# Shaping an antibody against an ArsR-type helix-turn-helix protein

A leucine sits on a helix of the target, a bacterial HTH ArsR-type domain-containing protein. With a nearby proline and another leucine, it forms a small hydrophobic patch among polar and charged side chains. Our binder, an antibody Fv, is modelled over this surface.

Target sequence: MKKTASAFKAIGEPNRLKIVELLSSGEKCVCEIEAALDLPQNLVSHHLRVLREADLITVCCEAQWKHYSLNKKSINSLAKNLQNLTHKKCSNISPRKSCTL

Starting Fv: VH: DVQLQESGPSLVKPSQTLSLTCSVTGDPSIRDSVSWIRKFPGNRLEYMGYVNYRDKTFYNPSLKSRISITRDTSKNQYYLDLNSVTTEDTATYYCANSDFDYWGQGTLVTVSA VL: DIVLTQSPATLSVTPGNSVSLSCRASQSIDDLLHWYQQKSHESPRLLIKYITELVSGIPSRFSGSGSGTDFTLSINSVETEDFGMYFCQQLQTLPFTFGGGTKLEIK

Structure prediction before any mutation:
Amino acid sequence: MKKTASAFKAIGEPNRLKIVELLSSGEKCVCEIEAALDLPQNLVSHHLRVLREADLITVCCEAQWKHYSLNKKSINSLAKNLQNLTHKKCSNISPRKSCTL
Amino acid sequence: DVQLQESGPSLVKPSQTLSLTCSVTGDPSIRDSVSWIRKFPGNRLEYMGYVNYRDKTFYNPSLKSRISITRDTSKNQYYLDLNSVTTEDTATYYCANSDFDYWGQGTLVTVSA
Amino acid sequence: DIVLTQSPATLSVTPGNSVSLSCRASQSIDDLLHWYQQKSHESPRLLIKYITELVSGIPSRFSGSGSGTDFTLSINSVETEDFGMYFCQQLQTLPFTFGGGTKLEIK
Repeated sequence: MKKTASAFKAIGEPNRLKIVELLSSGEKCVCEIEAALDLPQNLVSHHLRVLREADLITVCCEAQWKHYSLNKKSINSLAKNLQNLTHKKCSNISPRKSCTL
Repeated sequence: DVQLQESGPSLVKPSQTLSLTCSVTGDPSIRDSVSWIRKFPGNRLEYMGYVNYRDKTFYNPSLKSRISITRDTSKNQYYLDLNSVTTEDTATYYCANSDFDYWGQGTLVTVSA
Repeated sequence: DIVLTQSPATLSVTPGNSVSLSCRASQSIDDLLHWYQQKSHESPRLLIKYITELVSGIPSRFSGSGSGTDFTLSINSVETEDFGMYFCQQLQTLPFTFGGGTKLEIK
């Protein structure tokens, strides 16, 4: 599915994966994310935009602060899509037989 | 609406320290970073490093421990120090903001005996 | 360090024609590529961010494309003001390295 591939492309970049890892411990403000990354702030903002557009993180404004969280529903759906690929019983189906018939 | 300008000496002797200032005016973001980039004769650009609003730095390993980038928030100034220079450090030096959409005019520094 | 290889080193074109400039990365840099123009005695001018995002004030005849390791800057109907040097820069891994440049000159 193109949506699934786009989501994997978004988190497959090392800095974006680090952001997802940081948010795994809970909500973070943008300042905490910037402090953890070894990058100029505008590049951090670009990565956050890519993750948000892929629906992998959410943003909430509380007073004058931006706070980011994982979109756990979206991430769990992505993990489930991968797990579904491994549910097939290999002992009952020959891959080469499936390819030729 | 953001302006950057490099200043400092145009001639430095080998083994001395090259010291440059980047002055930022206009309406700079309080959370911005400044990067230093140099252009060698022959049009080769080298990313030197940055300092951000929390004084976190990155230095290009090619410069080893010769480079220091600092800032003075009260003056909106950013400083580049490059010690133990050689003639191979002759270049035009630029400062730029974190999005690289604003650059200073550049300053040519010649390292010569 | 990530190496960016720009080709050709020099490109001669008659105004009005279209050109494409190549930048190739030694490893995947995702969408983290900027394009710059630099004319003689001027500082670099950012043209395009993140492969395709045209910077405000840059003419629409400039466009960018590519992904991963292979990137292209295209100029439709080159104008006389477009001659000069063009550089790509990667922003995935510090140090944020630049390509060797392509000189666009009048034919």

All structures here are computed, and each mutation's effect is inferred from a prediction of the interface rather than measured. Numbering is sequential along each chain. Antibody residues carry the label VH or VL, and unlabelled residues belong to the target. Each design is built on, and compared with, the best so far, called the baseline.

## Around Asn42 and Pro40

The first design combines VH p.Asp99Phe with VL p.Asp31Tyr, and it ranks far lower than the start. In the baseline, VH Asp99 rests against Asn42 and VL Asp31 hydrogen-bonds to His46. Aromatic rings may crowd these polar sites, but the mutant cannot be placed reliably enough to tell.

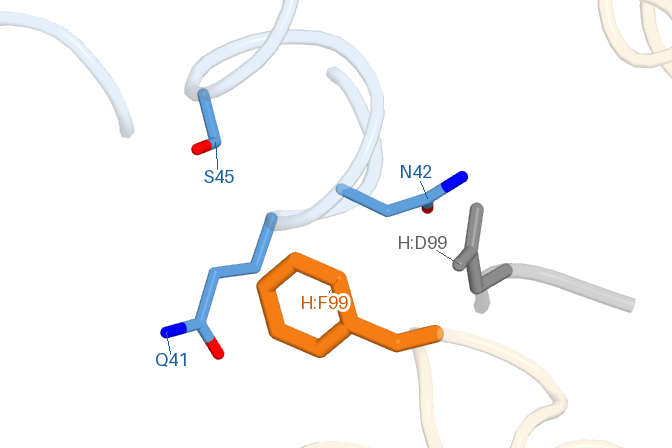
VH p.Asp99Phe beside Gln41, Asn42 and Ser45, with the old side chain gray, the new one orange and target residues blue. The close-ups each come from a single predicted structure, whose polar contacts are dashed; some don't hold up in repeat predictions, and the text doesn't count them.

With VH p.Tyr50Met and VL p.Ile51Ala, predicted affinity rises, and both mutations enter the baseline. The methionine lies against Pro40 as the tyrosine did, while VL position 51 has no consistent target contact in either form. The contacts do not explain the gain.

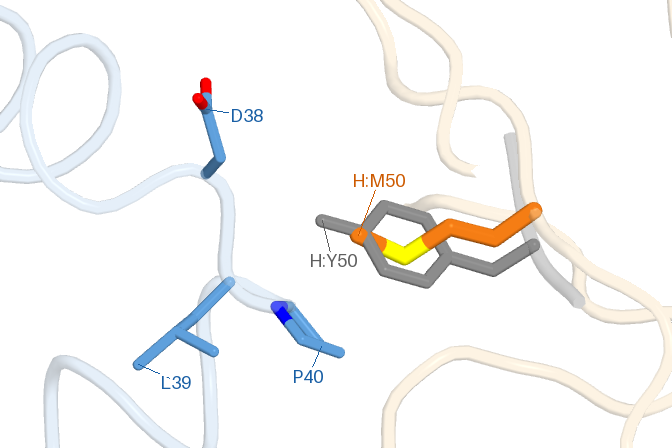
VH p.Tyr50Met beside Asp38, Leu39 and Pro40.

Combining VH p.Arg31Ile, VH p.Tyr53Asn and VH p.Asp99Leu leaves the ranking about level, so the baseline stays. Glu34 loses its salt bridge to VH Arg31 and its hydrogen bond to VH Tyr53. The isoleucine has no stable partner, and the asparagine only grazes Gln41. However, VH Leu99 still meets Asn42, and VH Asp32 now settles against Gln41, which may offset the losses.

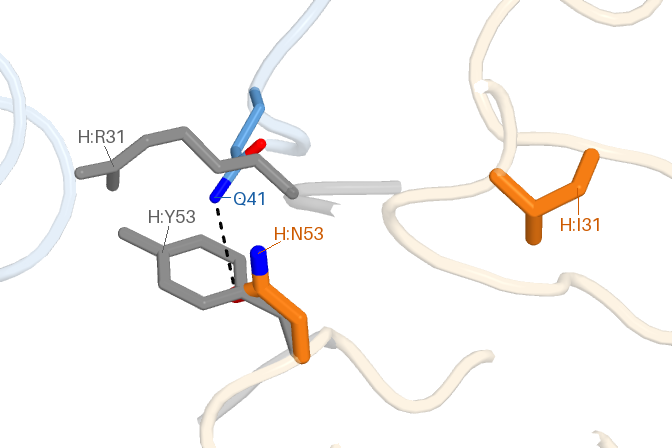
VH p.Arg31Ile and VH p.Tyr53Asn near Gln41, with the old binder overlaid on the new pose.

## The Leu43 patch and its rim

For VH p.Arg54His, VL p.Leu32Phe and VL p.Phe96Tyr, the predicted effect is strongly negative. In the baseline, VH Arg54 touches Ala35, VL Leu32 fits against Glu13 and His47, and VL Phe96 covers Pro40 and Leu43. No dependable pose emerges for the mutant. Added bulk, or a hydroxyl on the hydrophobic patch, could be responsible.

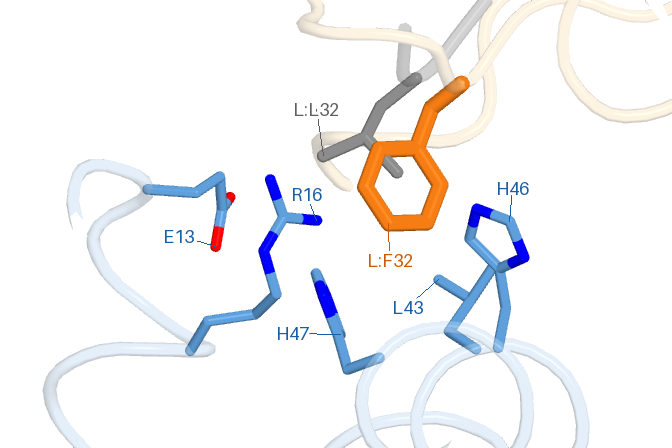
VL p.Leu32Phe among Glu13, Arg16, Leu43, His46 and His47.

The design carrying VH p.Met50Tyr, VL p.Asp30Ser and VL p.Asp31Glu comes out ahead in the prediction and becomes the baseline. The restored tyrosine contacts Leu39 as well as Pro40. VL Ser30 stays against Glu13, while the salt bridge to Arg16 passes from VL position 30 to VL Glu31.

Glutamate is a methylene longer than aspartate, and here it reaches Arg16 while both hydrogen-bonding to His46 and leaning against it. That reach plausibly helps, although no design isolates it.

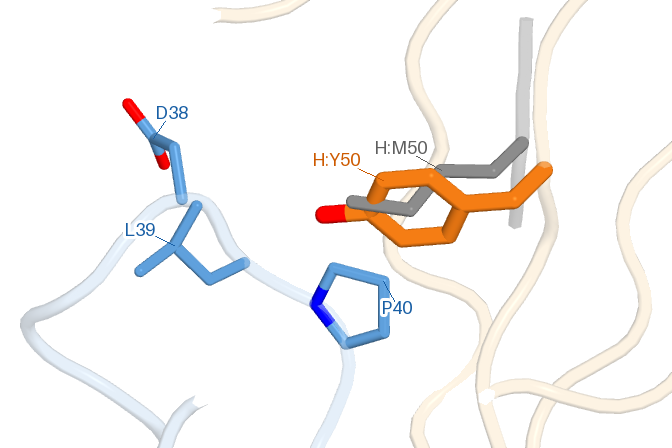
VH p.Met50Tyr beside Asp38, Leu39 and Pro40.

## Polar partners for Asn42, Glu13 and Asn15

Together, VH p.Ile30Glu, VH p.Asp55Gly and VH p.Ser98Asn make little predicted difference and are not kept. The first two positions have no steady contact before or after. VH Asn98, another small polar residue, hydrogen-bonds to Asn42 as the serine does.

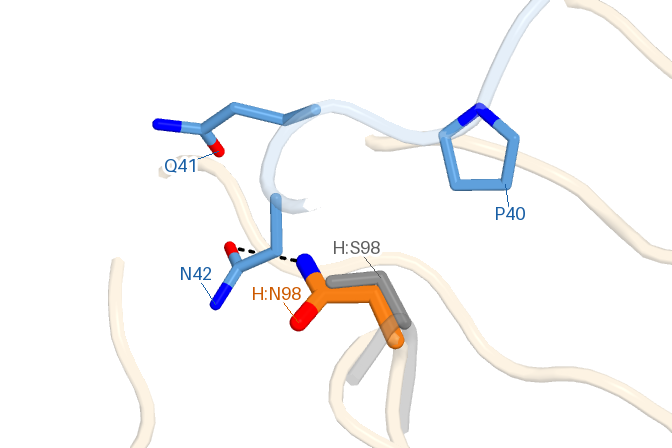
VH p.Ser98Asn beside Pro40, Gln41 and Asn42.

When VH p.Ile30Glu and VH p.Asp55Gly are joined instead by VL p.Gln92Lys, the design ranks lower. VL Gln92 hydrogen-bonds to Glu13 and makes a backbone hydrogen bond with Asn15, whereas lysine merely brushes them. Since the VH mutations were tolerated in the previous design, lysine is the likely cause. A positive charge near a glutamate does not guarantee a salt bridge.

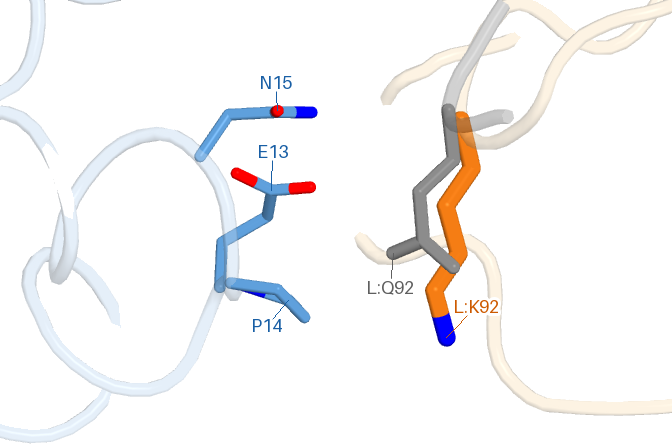
VL p.Gln92Lys beside Glu13, Pro14 and Asn15.

The set VH p.Arg31Ser, VL p.Leu32Thr and VL p.Gln92His is predicted to diminish binding greatly. Serine gives up the Glu34 salt bridge, and threonine trades leucine's fit against Glu13 and His47 for glancing contacts. Histidine keeps the backbone bond with Asn15 but loses the hydrogen bond to Glu13. The weakened hold on Glu13 may contribute to the drop.

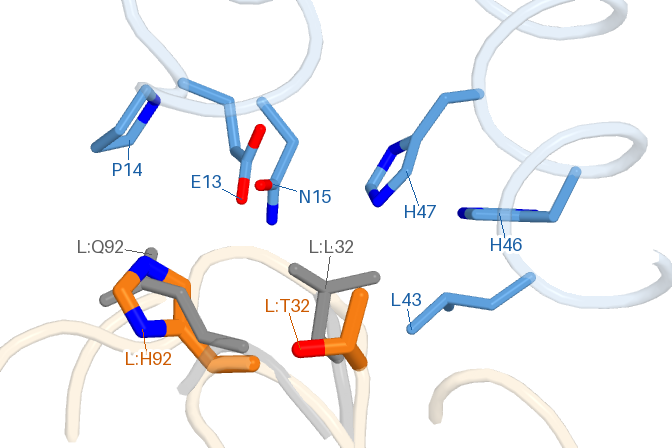
VL p.Gln92His and VL p.Leu32Thr with Glu13, Asn15, Leu43, His46 and His47.

Pair VH p.Ser98Asn with VL p.Gln92Lys, and predicted affinity falls. The asparagine still engages Asn42, now through a backbone hydrogen bond, but the lysine again forfeits the bonds to Glu13 and Asn15. The same result with a different, previously tolerated companion strengthens the case against lysine here.

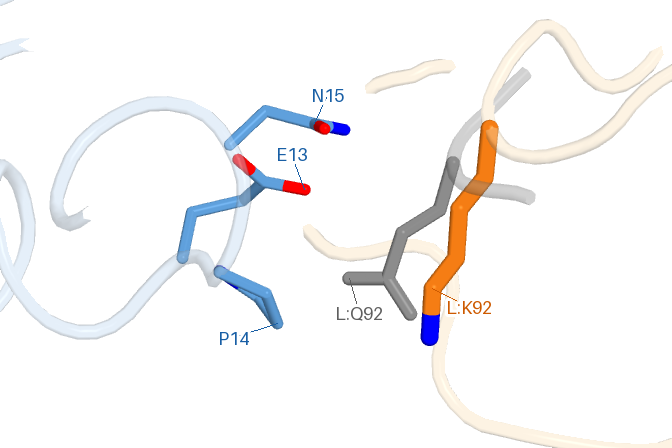
VL p.Gln92Lys near Glu13, Pro14 and Asn15.

## From Glu34 to His46

Next come VH p.Asp32Val, VL p.Glu31Leu and VL p.Tyr50Ile, which land far behind in the prediction. The baseline residues supply, respectively, a backbone hydrogen bond with Gln41, the links to Arg16 and His46, and a ring against Leu43 and His46. The new pose is too uncertain to read, but aliphatic side chains offer neither a charge nor a flat aromatic face.

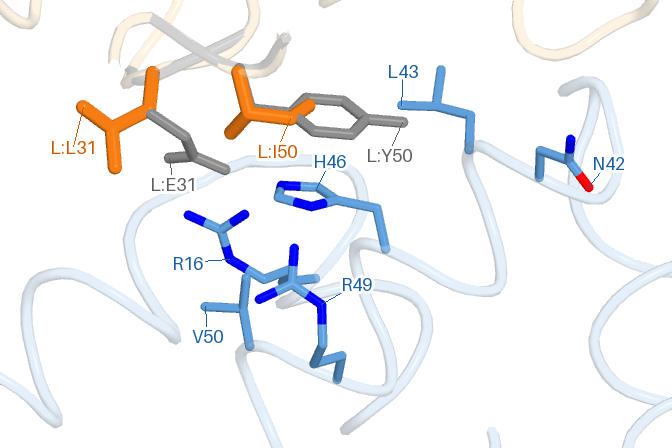
VL p.Tyr50Ile and VL p.Glu31Leu, overlaid on the earlier pose, near Arg16, Leu43, His46 and Arg49.

A design with VH p.Ser98Ile, VL p.Leu32Ile and VL p.Phe96Tyr ranks lower. VH Ile98 exchanges the Asn42 hydrogen bond for contact with Pro40, and VL Ile32 shifts from Glu13 and His47 to Leu43. VL Tyr96 loses phenylalanine's hold on Leu39, Pro40 and Leu43. The unchanged VH Tyr50, VL Leu91 and VL Gln92 lose contacts too, suggesting that the whole center loosens.

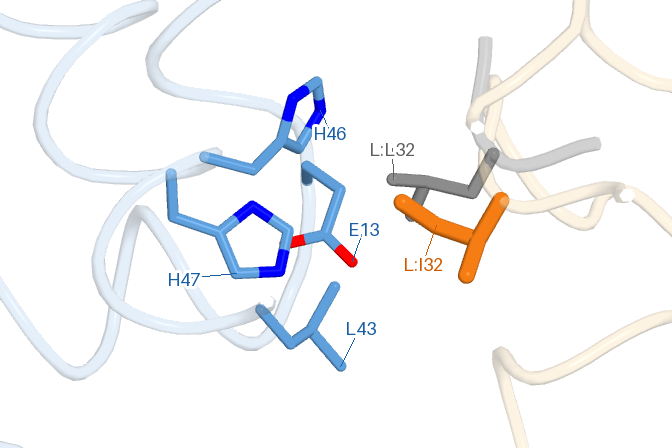
VL p.Leu32Ile among Glu13, Leu43, His46 and His47.

The predicted effect of VH p.Arg31Trp, VH p.Tyr50Phe and VH p.Arg54Leu is negative. Tryptophan keeps the backbone bond with Gln41 and meets Trp65, but cannot form the Glu34 salt bridge. Phenylalanine still covers Leu39 and Pro40, leucine sits more firmly on Ala35, and VH Tyr53 presses against Glu34. The added packing apparently does not repay the loss of polar groups.

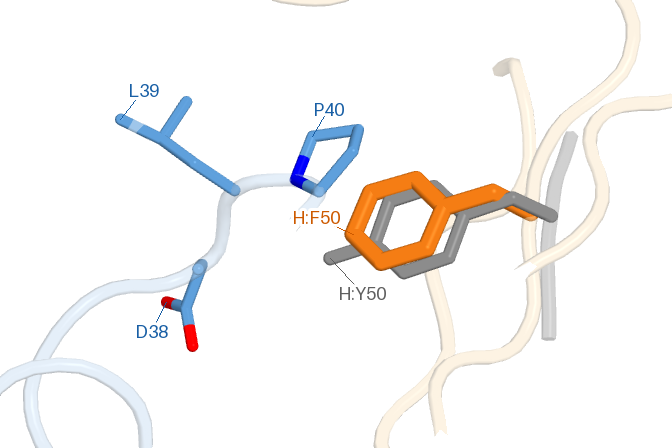
VH p.Tyr50Phe beside Asp38, Leu39 and Pro40.

## CDR-H1 and the acidic edge

Introducing VH p.Ile30Glu, VH p.Val34Pro and VL p.Leu94Thr is predicted to boost binding, and all three join the baseline. VL Leu94 only skims Asp38, and none of the new residues contacts the target consistently. Proline might favor a useful CDR-H1 shape, but the direct contacts offer no explanation.

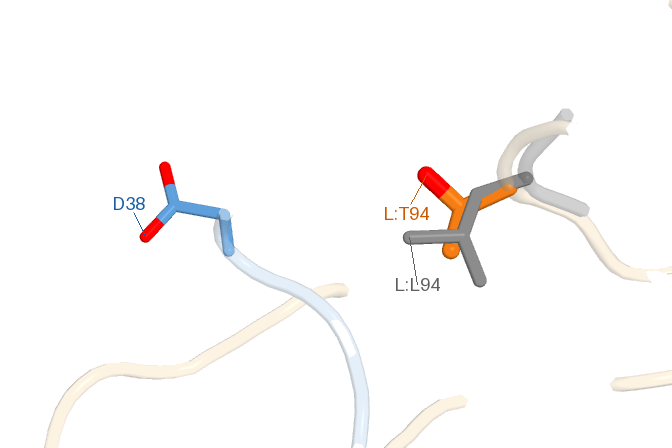
VL p.Leu94Thr near Asp38.

With VH p.Arg31Tyr, VH p.Asp99Asn and VL p.Tyr50Asp, predicted affinity falls sharply. VH Tyr31 engages Gln41 in place of the Glu34 salt bridge, while VH Asn99 remains against Asn42. VL Asp50 hydrogen-bonds to His46 but no longer covers Leu43. Replacing a ring with a charge beside the hydrophobic patch may be costly.

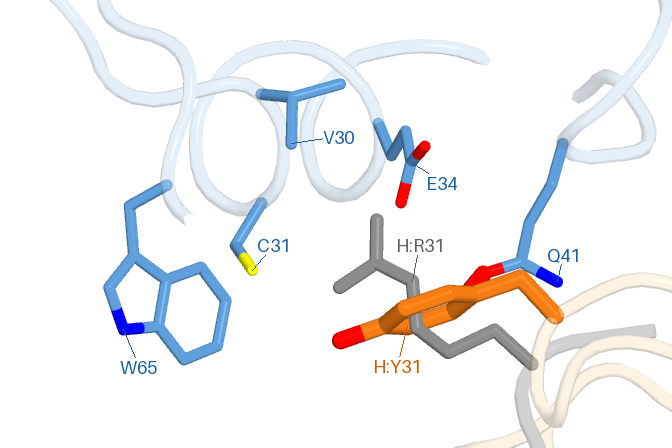
VH p.Arg31Tyr among Val30, Cys31, Glu34, Gln41 and Trp65.

The pair VH p.Arg31Gly and VH p.Ser98Arg comes out behind in the prediction. VH Arg98 hydrogen-bonds to Gln41 as well as serine's partner, Asn42. Yet Glu34 loses its bonds to both VH Arg31 and VH Tyr53, and VL Phe96 slips off Leu39. The local gain seems outweighed by losses elsewhere.

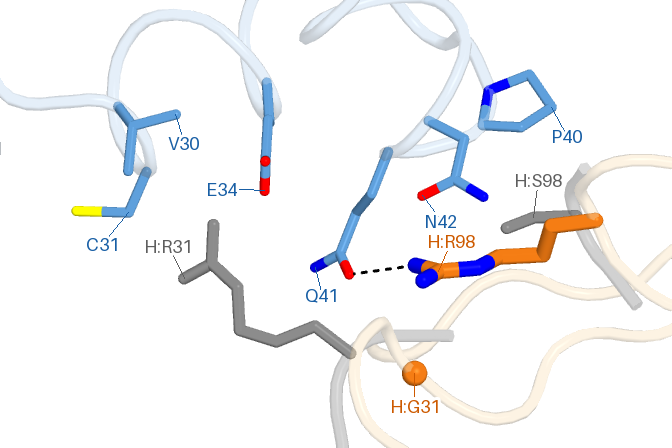
VH p.Ser98Arg and VH p.Arg31Gly with Glu34, Pro40, Gln41 and Asn42.

## The VL loops around Arg16

Combining VH p.Ser98Asn, VL p.Ser30Asp and VL p.Gln92Tyr gives a design that ranks much lower. The asparagine stays bonded to Asn42, and the aspartate swaps contact with Glu13 for an Arg16 salt bridge. Tyrosine loses glutamine's bonds to Glu13 and Asn15, while VL Leu32, VL Leu91 and VL Phe96 all shed contacts. The large ring may be displacing its neighbors.

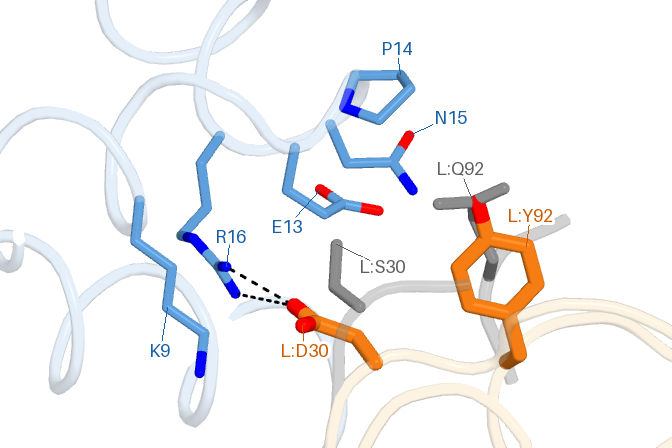
VL p.Gln92Tyr and VL p.Ser30Asp with Lys9, Glu13, Pro14, Asn15 and Arg16.

For VH p.Tyr50Lys, VL p.Glu31Tyr and VL p.Tyr50Ser, the predicted effect is heavily negative. In the baseline, VH Tyr50 lies on Pro40 and bonds to the Asp38 backbone, VL Glu31 links Arg16 and His46, and VL Tyr50 covers Leu43 and His46. The mutant has no trustworthy pose, so we can only suspect that too many supports are removed at once.

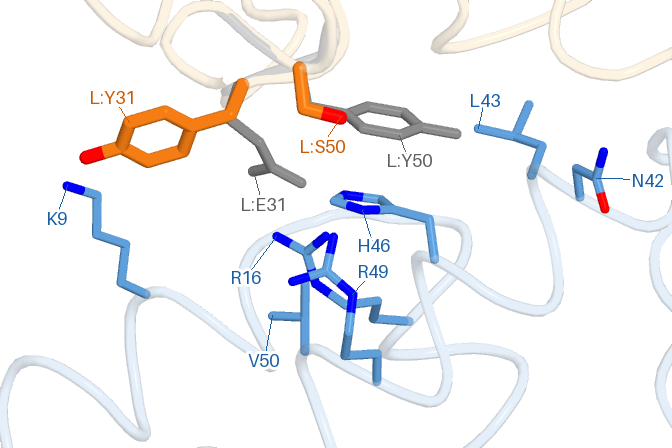
VL p.Glu31Tyr and VL p.Tyr50Ser, overlaid on the earlier pose, near Arg16, Leu43, His46 and Arg49.

## The whole interface

The best design overall is the baseline established by VH p.Ile30Glu, VH p.Val34Pro and VL p.Leu94Thr. It also carries VL p.Asp30Ser, VL p.Asp31Glu and VL p.Ile51Ala. It ranks far higher than the start, and its interface is confidently predicted.

Final Fv: VH: DVQLQESGPSLVKPSQTLSLTCSVTGDPSERDSPSWIRKFPGNRLEYMGYVNYRDKTFYNPSLKSRISITRDTSKNQYYLDLNSVTTEDTATYYCANSDFDYWGQGTLVTVSA VL: DIVLTQSPATLSVTPGNSVSLSCRASQSISELLHWYQQKSHESPRLLIKYATELVSGIPSRFSGSGSGTDFTLSINSVETEDFGMYFCQQLQTTPFTFGGGTKLEIK

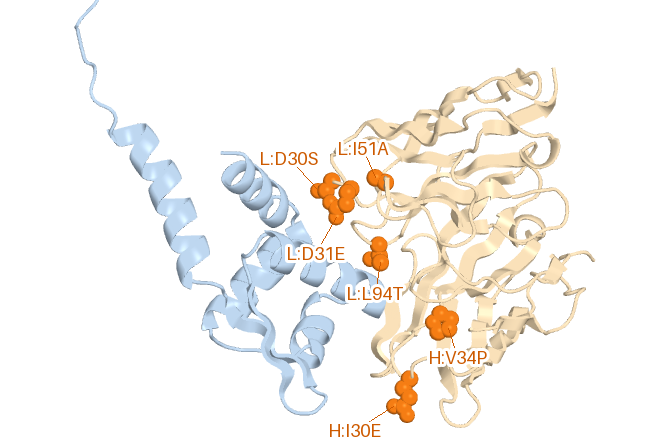
The final complex, with the target pale blue, the binder pale orange and side chains that differ from the start as orange spheres.

At the center, the predictions favor aromatic and hydrophobic cover for Leu39, Pro40 and Leu43, supplied by VH Tyr50, VL Tyr50, VL Leu91 and VL Phe96. Beside it, they prefer VL Leu32 against Glu13 and His47.

Around the rim, they favor polar side chains of suitable reach: VL Gln92 for Glu13 and Asn15, VL Glu31 for Arg16 and His46, and serine or asparagine at VH position 98 for Asn42. VH Arg31 and VH Tyr53 suit Glu34, although one design replaces both without a clear penalty. The salt bridges from VH Lys56 to Asp38 and from VL Glu53 to Arg49 remain, untested by mutation.

The clearest thing to avoid is lysine at VL position 92, and histidine and tyrosine there also appear only in designs that rank lower. More tentatively, because the mutations come in groups, the predictions disfavor tyrosine at VL position 96, tyrosine or leucine at VL position 31, and loss of the ring at VL position 50.